User: What surface does this antibody Fv cover on its target, a DUF6794 domain-containing protein from Pseudomonadota?

Target: MGNNWSSIHRDVLHSPVTVAEAVARLLLVLEEKDQLTIAAMEPNNLIDLHFGLGLAIRNAYDLHNPDNPLLLECATSHPDDAALFIIHALWQRLQ

Starting design: VH: EVQLVQSGAEVKKPGESLKISCKGSGYSLNGYYIGWVRQMPGKGLEWMGYIEIDESRPRYSEKFKVQVTISADKSISTAYLQWSSLKASDTAMYYCARLFGTDGLVGVIDVWGQGTLVTVSS VL: DIVMTQTPLSLSVTPGQPASISCRSSQSLVFSGGHSYLHWYLQKPGQSPQLLIYEASNRFSGVPDRFSGSGSGTDFTLKISRVEAEDVGVYYCMQLLLDPPTFGQGTKVEIK

Advisor: A mostly helical patch where both antibody chains surround target Phe51, flanked by acidic target residues Asp34, Asp48, Asp80 and Asp81. Numbering runs sequentially along each chain, without an antibody scheme. All structures and binding changes here are computed, not measured.

User: Light-chain Leu98, in CDR-L3, rests against target Asp48 and Leu49. Does the Leu98Asp variant bind less well than the starting design?

Advisor: Yes, less well, by prediction. No reliable pose emerges, but a carboxylate probably sacrifices nonpolar contact and repels target Asp48.

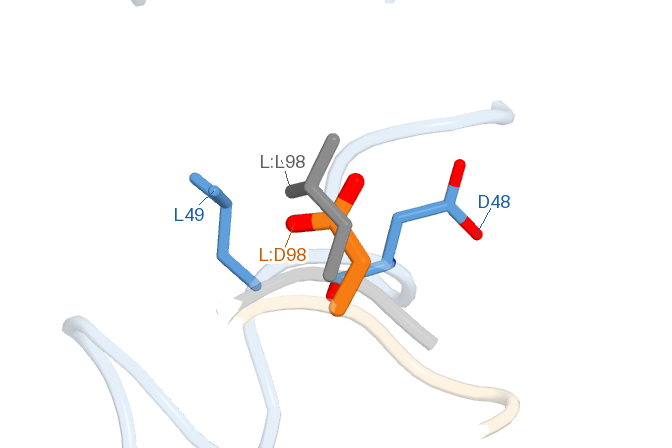
Light-chain Leu98Asp, old side chain gray and new orange, with target Asp48 and Leu49 in blue. Each close-up shows one of several predicted models, with close polar atoms joined by dashes; the text goes by what most predictions agree on, which may be fewer bonds.

User: Heavy-chain Arg57 forms a salt bridge with target Asp81, and heavy-chain Gly104 grazes target Asn59. Do Arg57Asn and Gly104Asn together reduce affinity?

Advisor: Yes, predicted affinity drops sharply. The pose is uncertain; losing either the salt bridge or glycine's flexibility could be responsible.

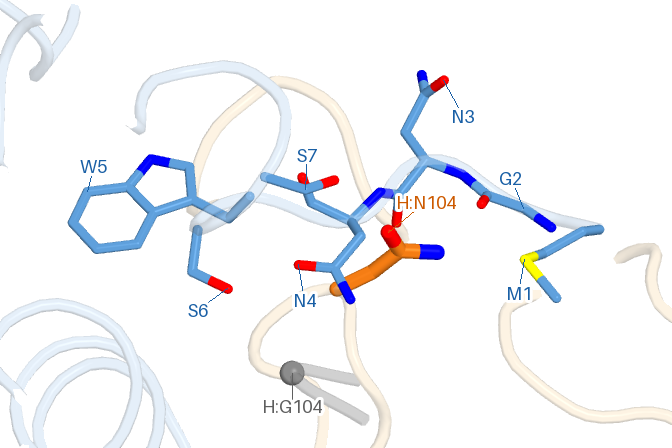
Heavy-chain Gly104Asn, overlaid on the earlier pose, with target Met1 through Ser7.

User: Heavy-chain Glu52, in CDR-H2, hydrogen-bonds to target His78. Evaluate Glu52Asp: better binder, worse binder, or equivalent?

Advisor: About equivalent in the prediction, so the starting design remains the incumbent, the best so far. The shorter acid sits near like-charged target Asp80. Heavy-chain Arg57 gains contact with target His78 while heavy-chain Tyr33 leaves target Phe51, perhaps balancing out.

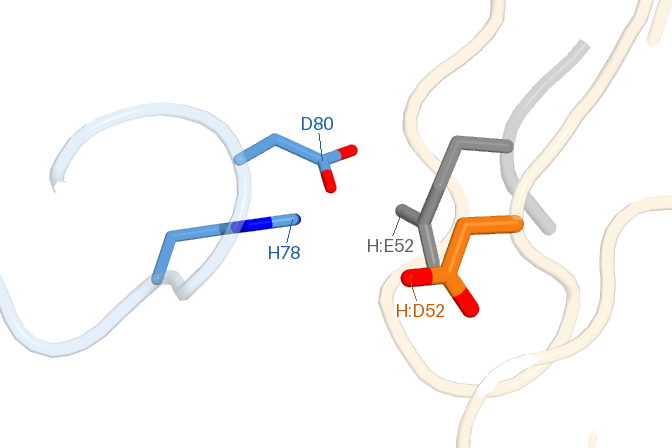
Heavy-chain Glu52Asp with target His78 and Asp80.

User: Heavy-chain Tyr33 touches target His50 and Phe51 and hydrogen-bonds to Asp80; heavy-chain Tyr50 also meets that phenylalanine. Do Tyr33Asp and Tyr50Met leave binding intact?

Advisor: No, they impair predicted binding. No dependable pose results, but the pair plausibly strips aromatic cover from target Phe51 and puts an acid beside target Asp80.

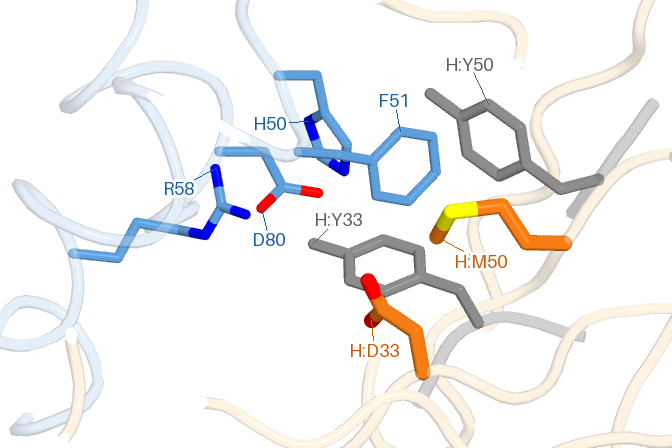
Heavy-chain Tyr33Asp and Tyr50Met with target His50, Phe51, Arg58 and Asp80.

User: Light-chain Tyr37, in CDR-L1, lies against target Gly52. What's the effect of Tyr37Trp?

Advisor: Negative, as modelled. The indole cannot be placed reliably; it may be too bulky so near the target's backbone.

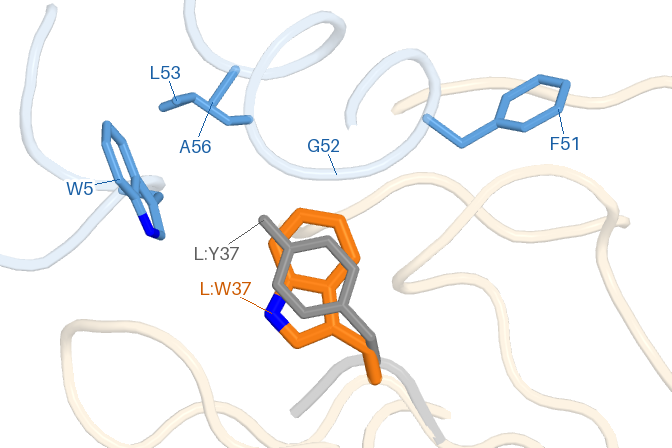
Light-chain Tyr37Trp with target Trp5, Phe51, Gly52, Leu53 and Ala56.

User: Light-chain Ser32, also in CDR-L1, hydrogen-bonds with target Trp5, Glu31 and Asp34. Does the Ser32Leu variant bind less well than the incumbent?

Advisor: No, it is predicted to bind better and becomes the incumbent. Leucine nestles against target Trp5 and Leu53 and keeps the backbone hydrogen bond to target Asp34, which light-chain Gly33 now also bonds. Burying nonpolar surface apparently outweighs serine's lost polar contacts.

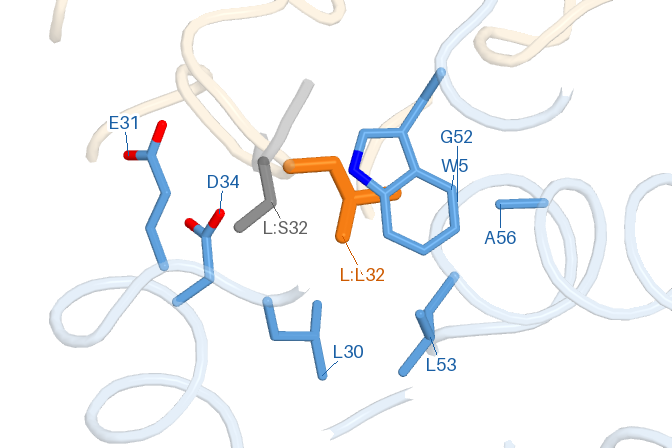
Light-chain Ser32Leu with target Trp5, Glu31, Asp34 and Leu53.

User: Heavy-chain Glu55 leans on target His78, while light-chain Glu55 skims target Met1 and Asn3. Do heavy-chain Glu55Gln and light-chain Glu55Arg reduce affinity?

Advisor: Yes, they reduce computed affinity. The glutamine only brushes target His78 and Pro79, and the arginine target Asn4. Contacts with target Gly52, Ala56 and Asn59 disappear elsewhere, which may explain the decline.

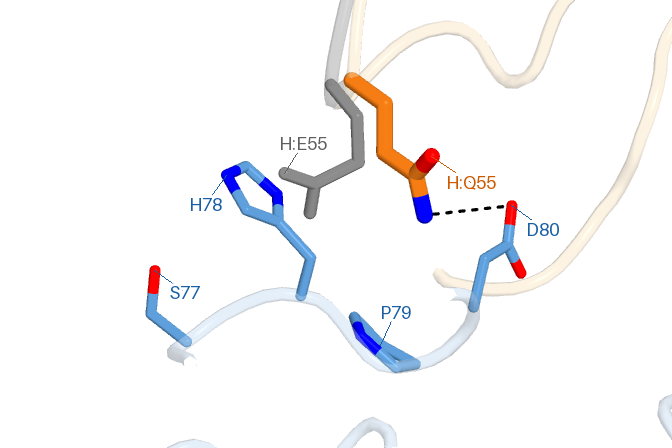
Heavy-chain Glu55Gln with target Ser77, His78, Pro79 and Asp80.

User: Light-chain Tyr37 and Leu96 cover target Gly52 and Phe51, respectively. Is Tyr37Asn with Leu96Thr better, worse or equivalent?

Advisor: A far worse binder, by prediction. There is no trustworthy pose, but smaller, more polar side chains would probably leave that stretch of helix poorly covered.

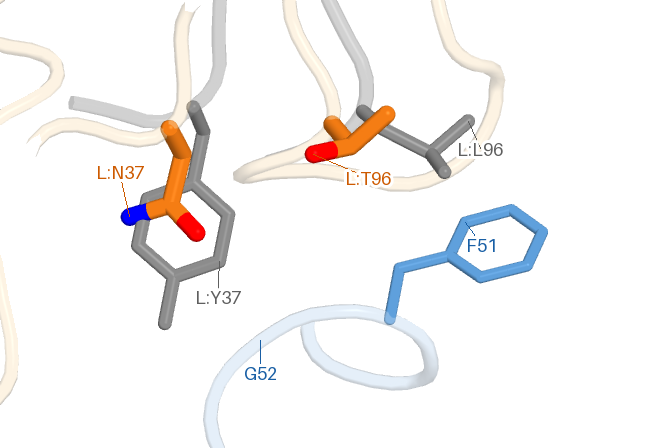
Light-chain Leu96Thr and Tyr37Asn with target Phe51 and Gly52.

User: Heavy-chain Thr102 grazes target Leu55 and Asn59; light-chain Leu98 still meets target Asp48 and Leu49. Do Thr102Ser and Leu98Lys leave binding intact?

Advisor: No, modelled binding suffers. Serine makes no lasting contact, and lysine hardly reaches target Asp48 despite its opposite charge. With both aspartate and lysine faring worse, this site seems to prefer nonpolar packing, though the serine may contribute.

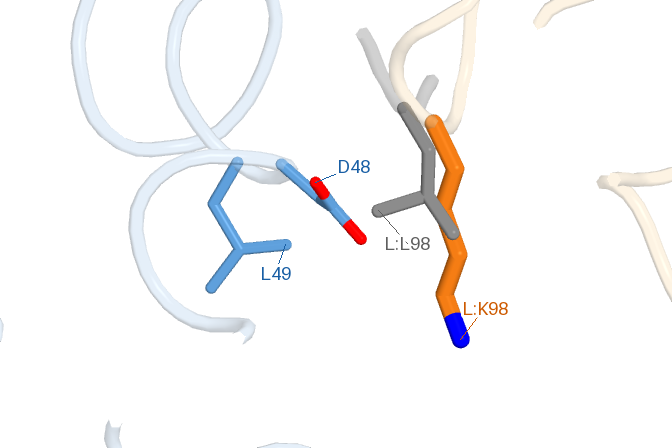
Light-chain Leu98Lys with target Asp48 and Leu49.

User: In the incumbent, heavy-chain Glu52 sits near target Asp80, and light-chain Leu32 against target Trp5 and Leu53. What's the effect of Glu52Phe with Leu32Gly?

Advisor: Strongly negative, as predicted, with no settled pose. Glycine presumably forfeits leucine's packing, but the phenylalanine's share cannot be separated.

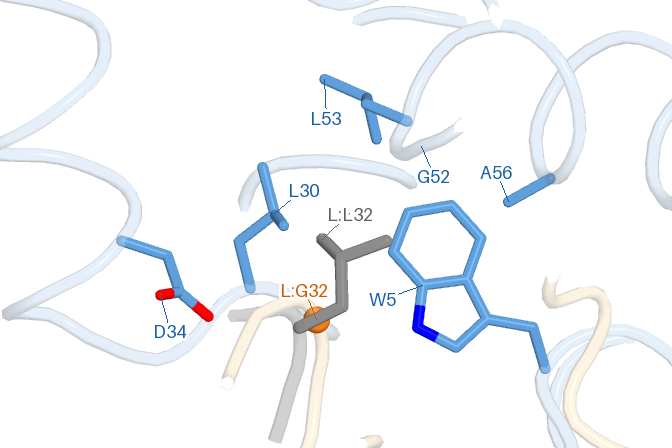
Light-chain Leu32Gly with target Trp5, Leu30, Asp34 and Leu53.

User: Take light-chain Tyr37Asn alone, replacing the ring over target Gly52. Does it bind less well than the incumbent?

Advisor: Yes, it is expected to bind less well. Asparagine holds no stable contact, and heavy-chain Leu105 slips off target Ala56. Since tryptophan also loses, tyrosine's size seems to fit. The steeper fall alongside light-chain Leu96Thr suggests that swap adds its own harm.

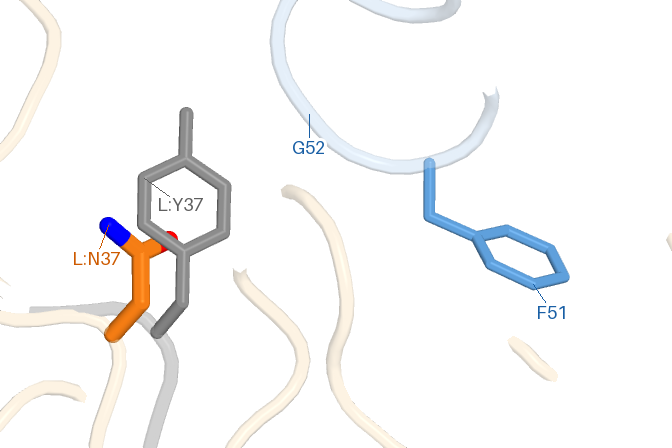
Light-chain Tyr37Asn with target Phe51 and Gly52.

User: Heavy-chain Arg59 touches target Ile47, bonds to its backbone and forms a salt bridge with target Asp48. Does Arg59Trp, with light-chain Tyr37Asn over target Gly52, reduce affinity?

Advisor: Yes, predicted affinity falls. Tryptophan lies against target Ile47 and His50 without arginine's polar bonds, and asparagine again finds no steady partner. The light-chain swap loses by itself, so this round says little about tryptophan.

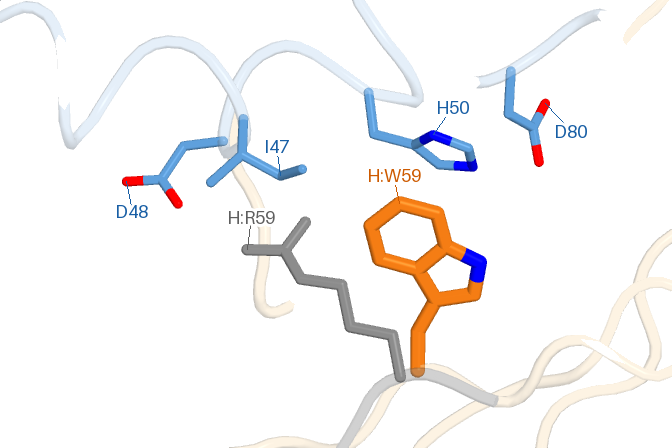
Heavy-chain Arg59Trp with target Ile47, Asp48, His50 and Asp80.

User: In CDR-H3, the backbone of heavy-chain Gly104 bonds to target Asn59, and heavy-chain Leu105 contacts target Trp5 and Ala56. Evaluate Gly104Arg with Leu105Gly: better, worse or equivalent?

Advisor: Roughly equivalent, as computed, so neither is kept. Arginine skims target Asn4 and Asn59, while the new glycine's backbone bonds to target Asn4, possibly offsetting the lost packing.

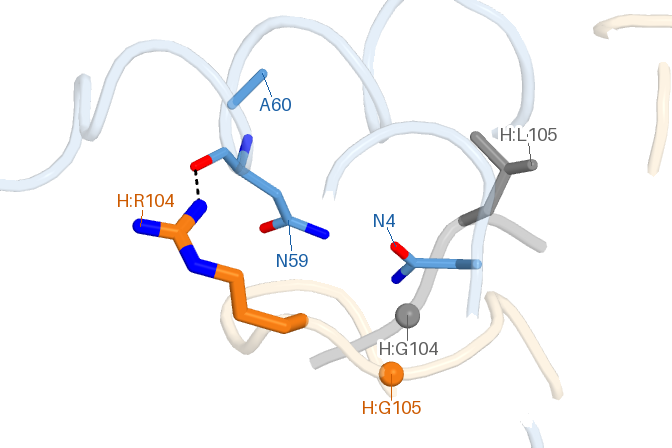
Heavy-chain Gly104Arg and Leu105Gly, the old binder overlaid on the new pose, with target Asn4, Asn59 and Ala60.

User: Heavy-chain Glu55 rests on target His78, and heavy-chain Gly101 just reaches target Leu55 and Asn59. Do Glu55Val and Gly101Asn leave binding intact?

Advisor: Yes, predicted binding is essentially untouched, and the incumbent stays. Valine meets target Pro79 and asparagine target Leu55. Losses elsewhere, including heavy-chain Arg59's salt bridge to target Asp48, may cancel the gains.

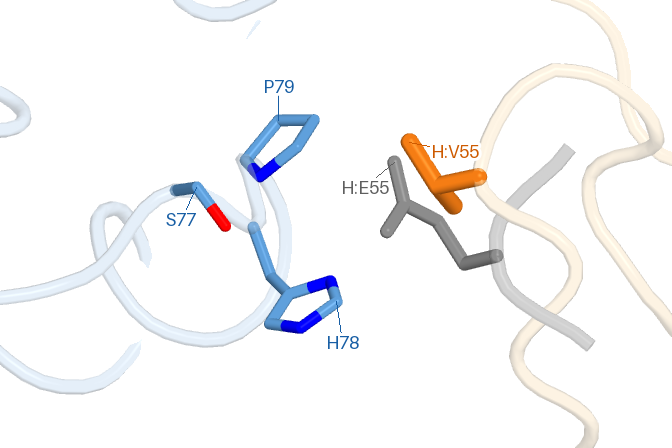
Heavy-chain Glu55Val with target Ser77, His78 and Pro79.

User: Heavy-chain Val108 has no stable target contact, while light-chain Pro101 touches target Phe51. What's the effect of Val108Phe with Pro101Trp?

Advisor: Negative, by prediction. Tryptophan still meets target Phe51, and the new phenylalanine makes no steady contact. Light-chain Asp99 loses target Phe51 and heavy-chain Tyr50 its hydrogen bond to target His50, suggesting that added bulk disturbs the neighbours.

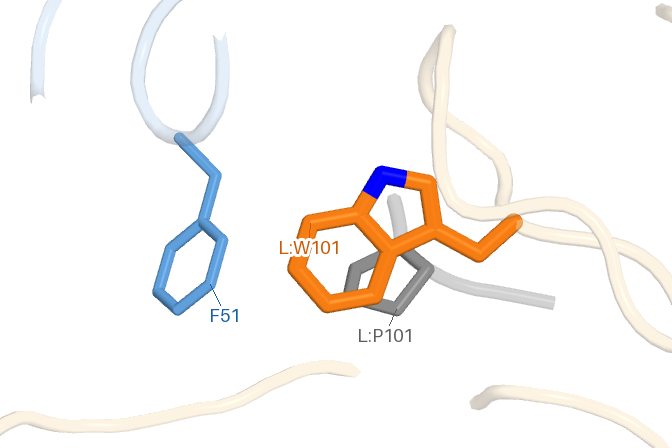
Light-chain Pro101Trp with target Phe51.

User: Heavy-chain Glu55 and Leu99 contact target His78 and Phe51, respectively. Does the variant with Glu55Tyr and Leu99Ile bind less well than the incumbent?

Advisor: No, it binds better in the model, and both swaps carry forward. Tyrosine spans target His78 and Pro79, isoleucine keeps target Phe51, and heavy-chain Glu52 no longer crowds target Asp80. A ring may cover that edge better than glutamine or valine does, though neither swap is tested alone.

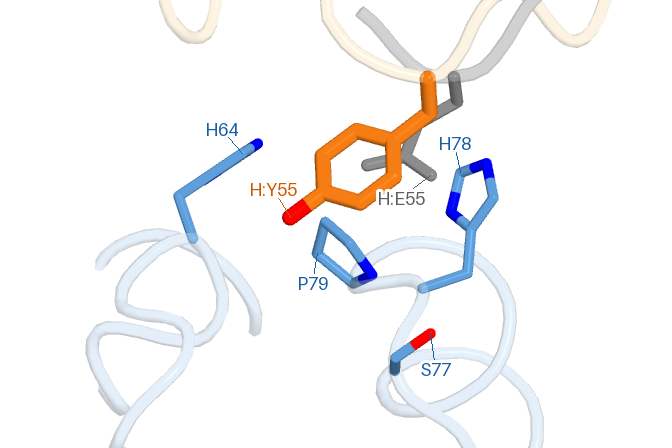
Heavy-chain Glu55Tyr with target His64, Ser77, His78 and Pro79.

User: Heavy-chain Glu52 now lacks a steady partner, and heavy-chain Gly107 only brushes target Phe51 and Leu55. Do Glu52Asp and Gly107Ala reduce affinity?

Advisor: No, they raise predicted affinity, and both are kept. Alanine's methyl reaches target Phe51, although the aspartate sits near target Asp80 and light-chain Tyr37 leaves target Gly52. Alanine may fill a small gap, since Glu52Asp alone is neutral in an earlier round, but that comparison uses a different background.

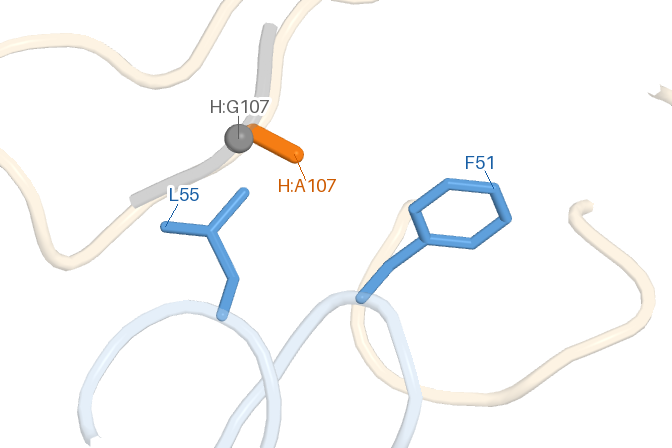
Heavy-chain Gly107Ala with target Phe51 and Leu55.

User: Which design comes out best overall?

Advisor: The one carrying light-chain Ser32Leu and heavy-chain Glu52Asp, Glu55Tyr, Leu99Ile and Gly107Ala. It is predicted to bind far better than the start, with moderate confidence in the modelled interface.

Final design: VH: EVQLVQSGAEVKKPGESLKISCKGSGYSLNGYYIGWVRQMPGKGLEWMGYIDIDYSRPRYSEKFKVQVTISADKSISTAYLQWSSLKASDTAMYYCARIFGTDGLVAVIDVWGQGTLVTVSS VL: DIVMTQTPLSLSVTPGQPASISCRSSQSLVFLGGHSYLHWYLQKPGQSPQLLIYEASNRFSGVPDRFSGSGSGTDFTLKISRVEAEDVGVYYCMQLLLDPPTFGQGTKVEIK

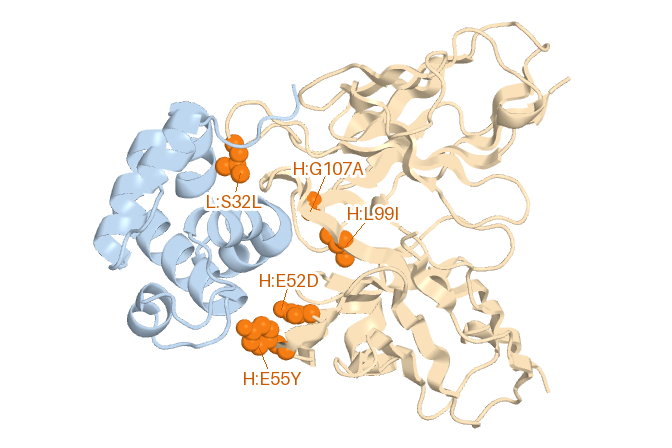
The whole final complex, target pale blue and binder pale orange, with side chains that differ from the start as orange spheres.

User: What does this target want from a binder?

Advisor: The predictions favor a snug aromatic and aliphatic enclosure for target Phe51: heavy-chain Tyr33, Trp47, Tyr50, Ile99 and Ala107, with light-chain Leu96 and Pro101. Around it they favor nonpolar cover, with light-chain Phe31 and Leu32 on target Leu53, that same Leu32 on target Trp5, and light-chain Leu98 on target Leu49. An aromatic at heavy-chain position 55 appears to suit target His78 and Pro79.

The modelled polar anchors include heavy-chain Arg57 pairing with target Asp81, heavy-chain Tyr33 bonding to target Arg58 and Asp80, and light-chain backbone bonds to target Asp34 and Asp48.

The predictions disfavor charge at light-chain position 98, and tryptophan or asparagine in place of light-chain Tyr37, even though its contact fades in the final model. Paired swaps also argue against small polar replacements or much greater bulk around target Phe51.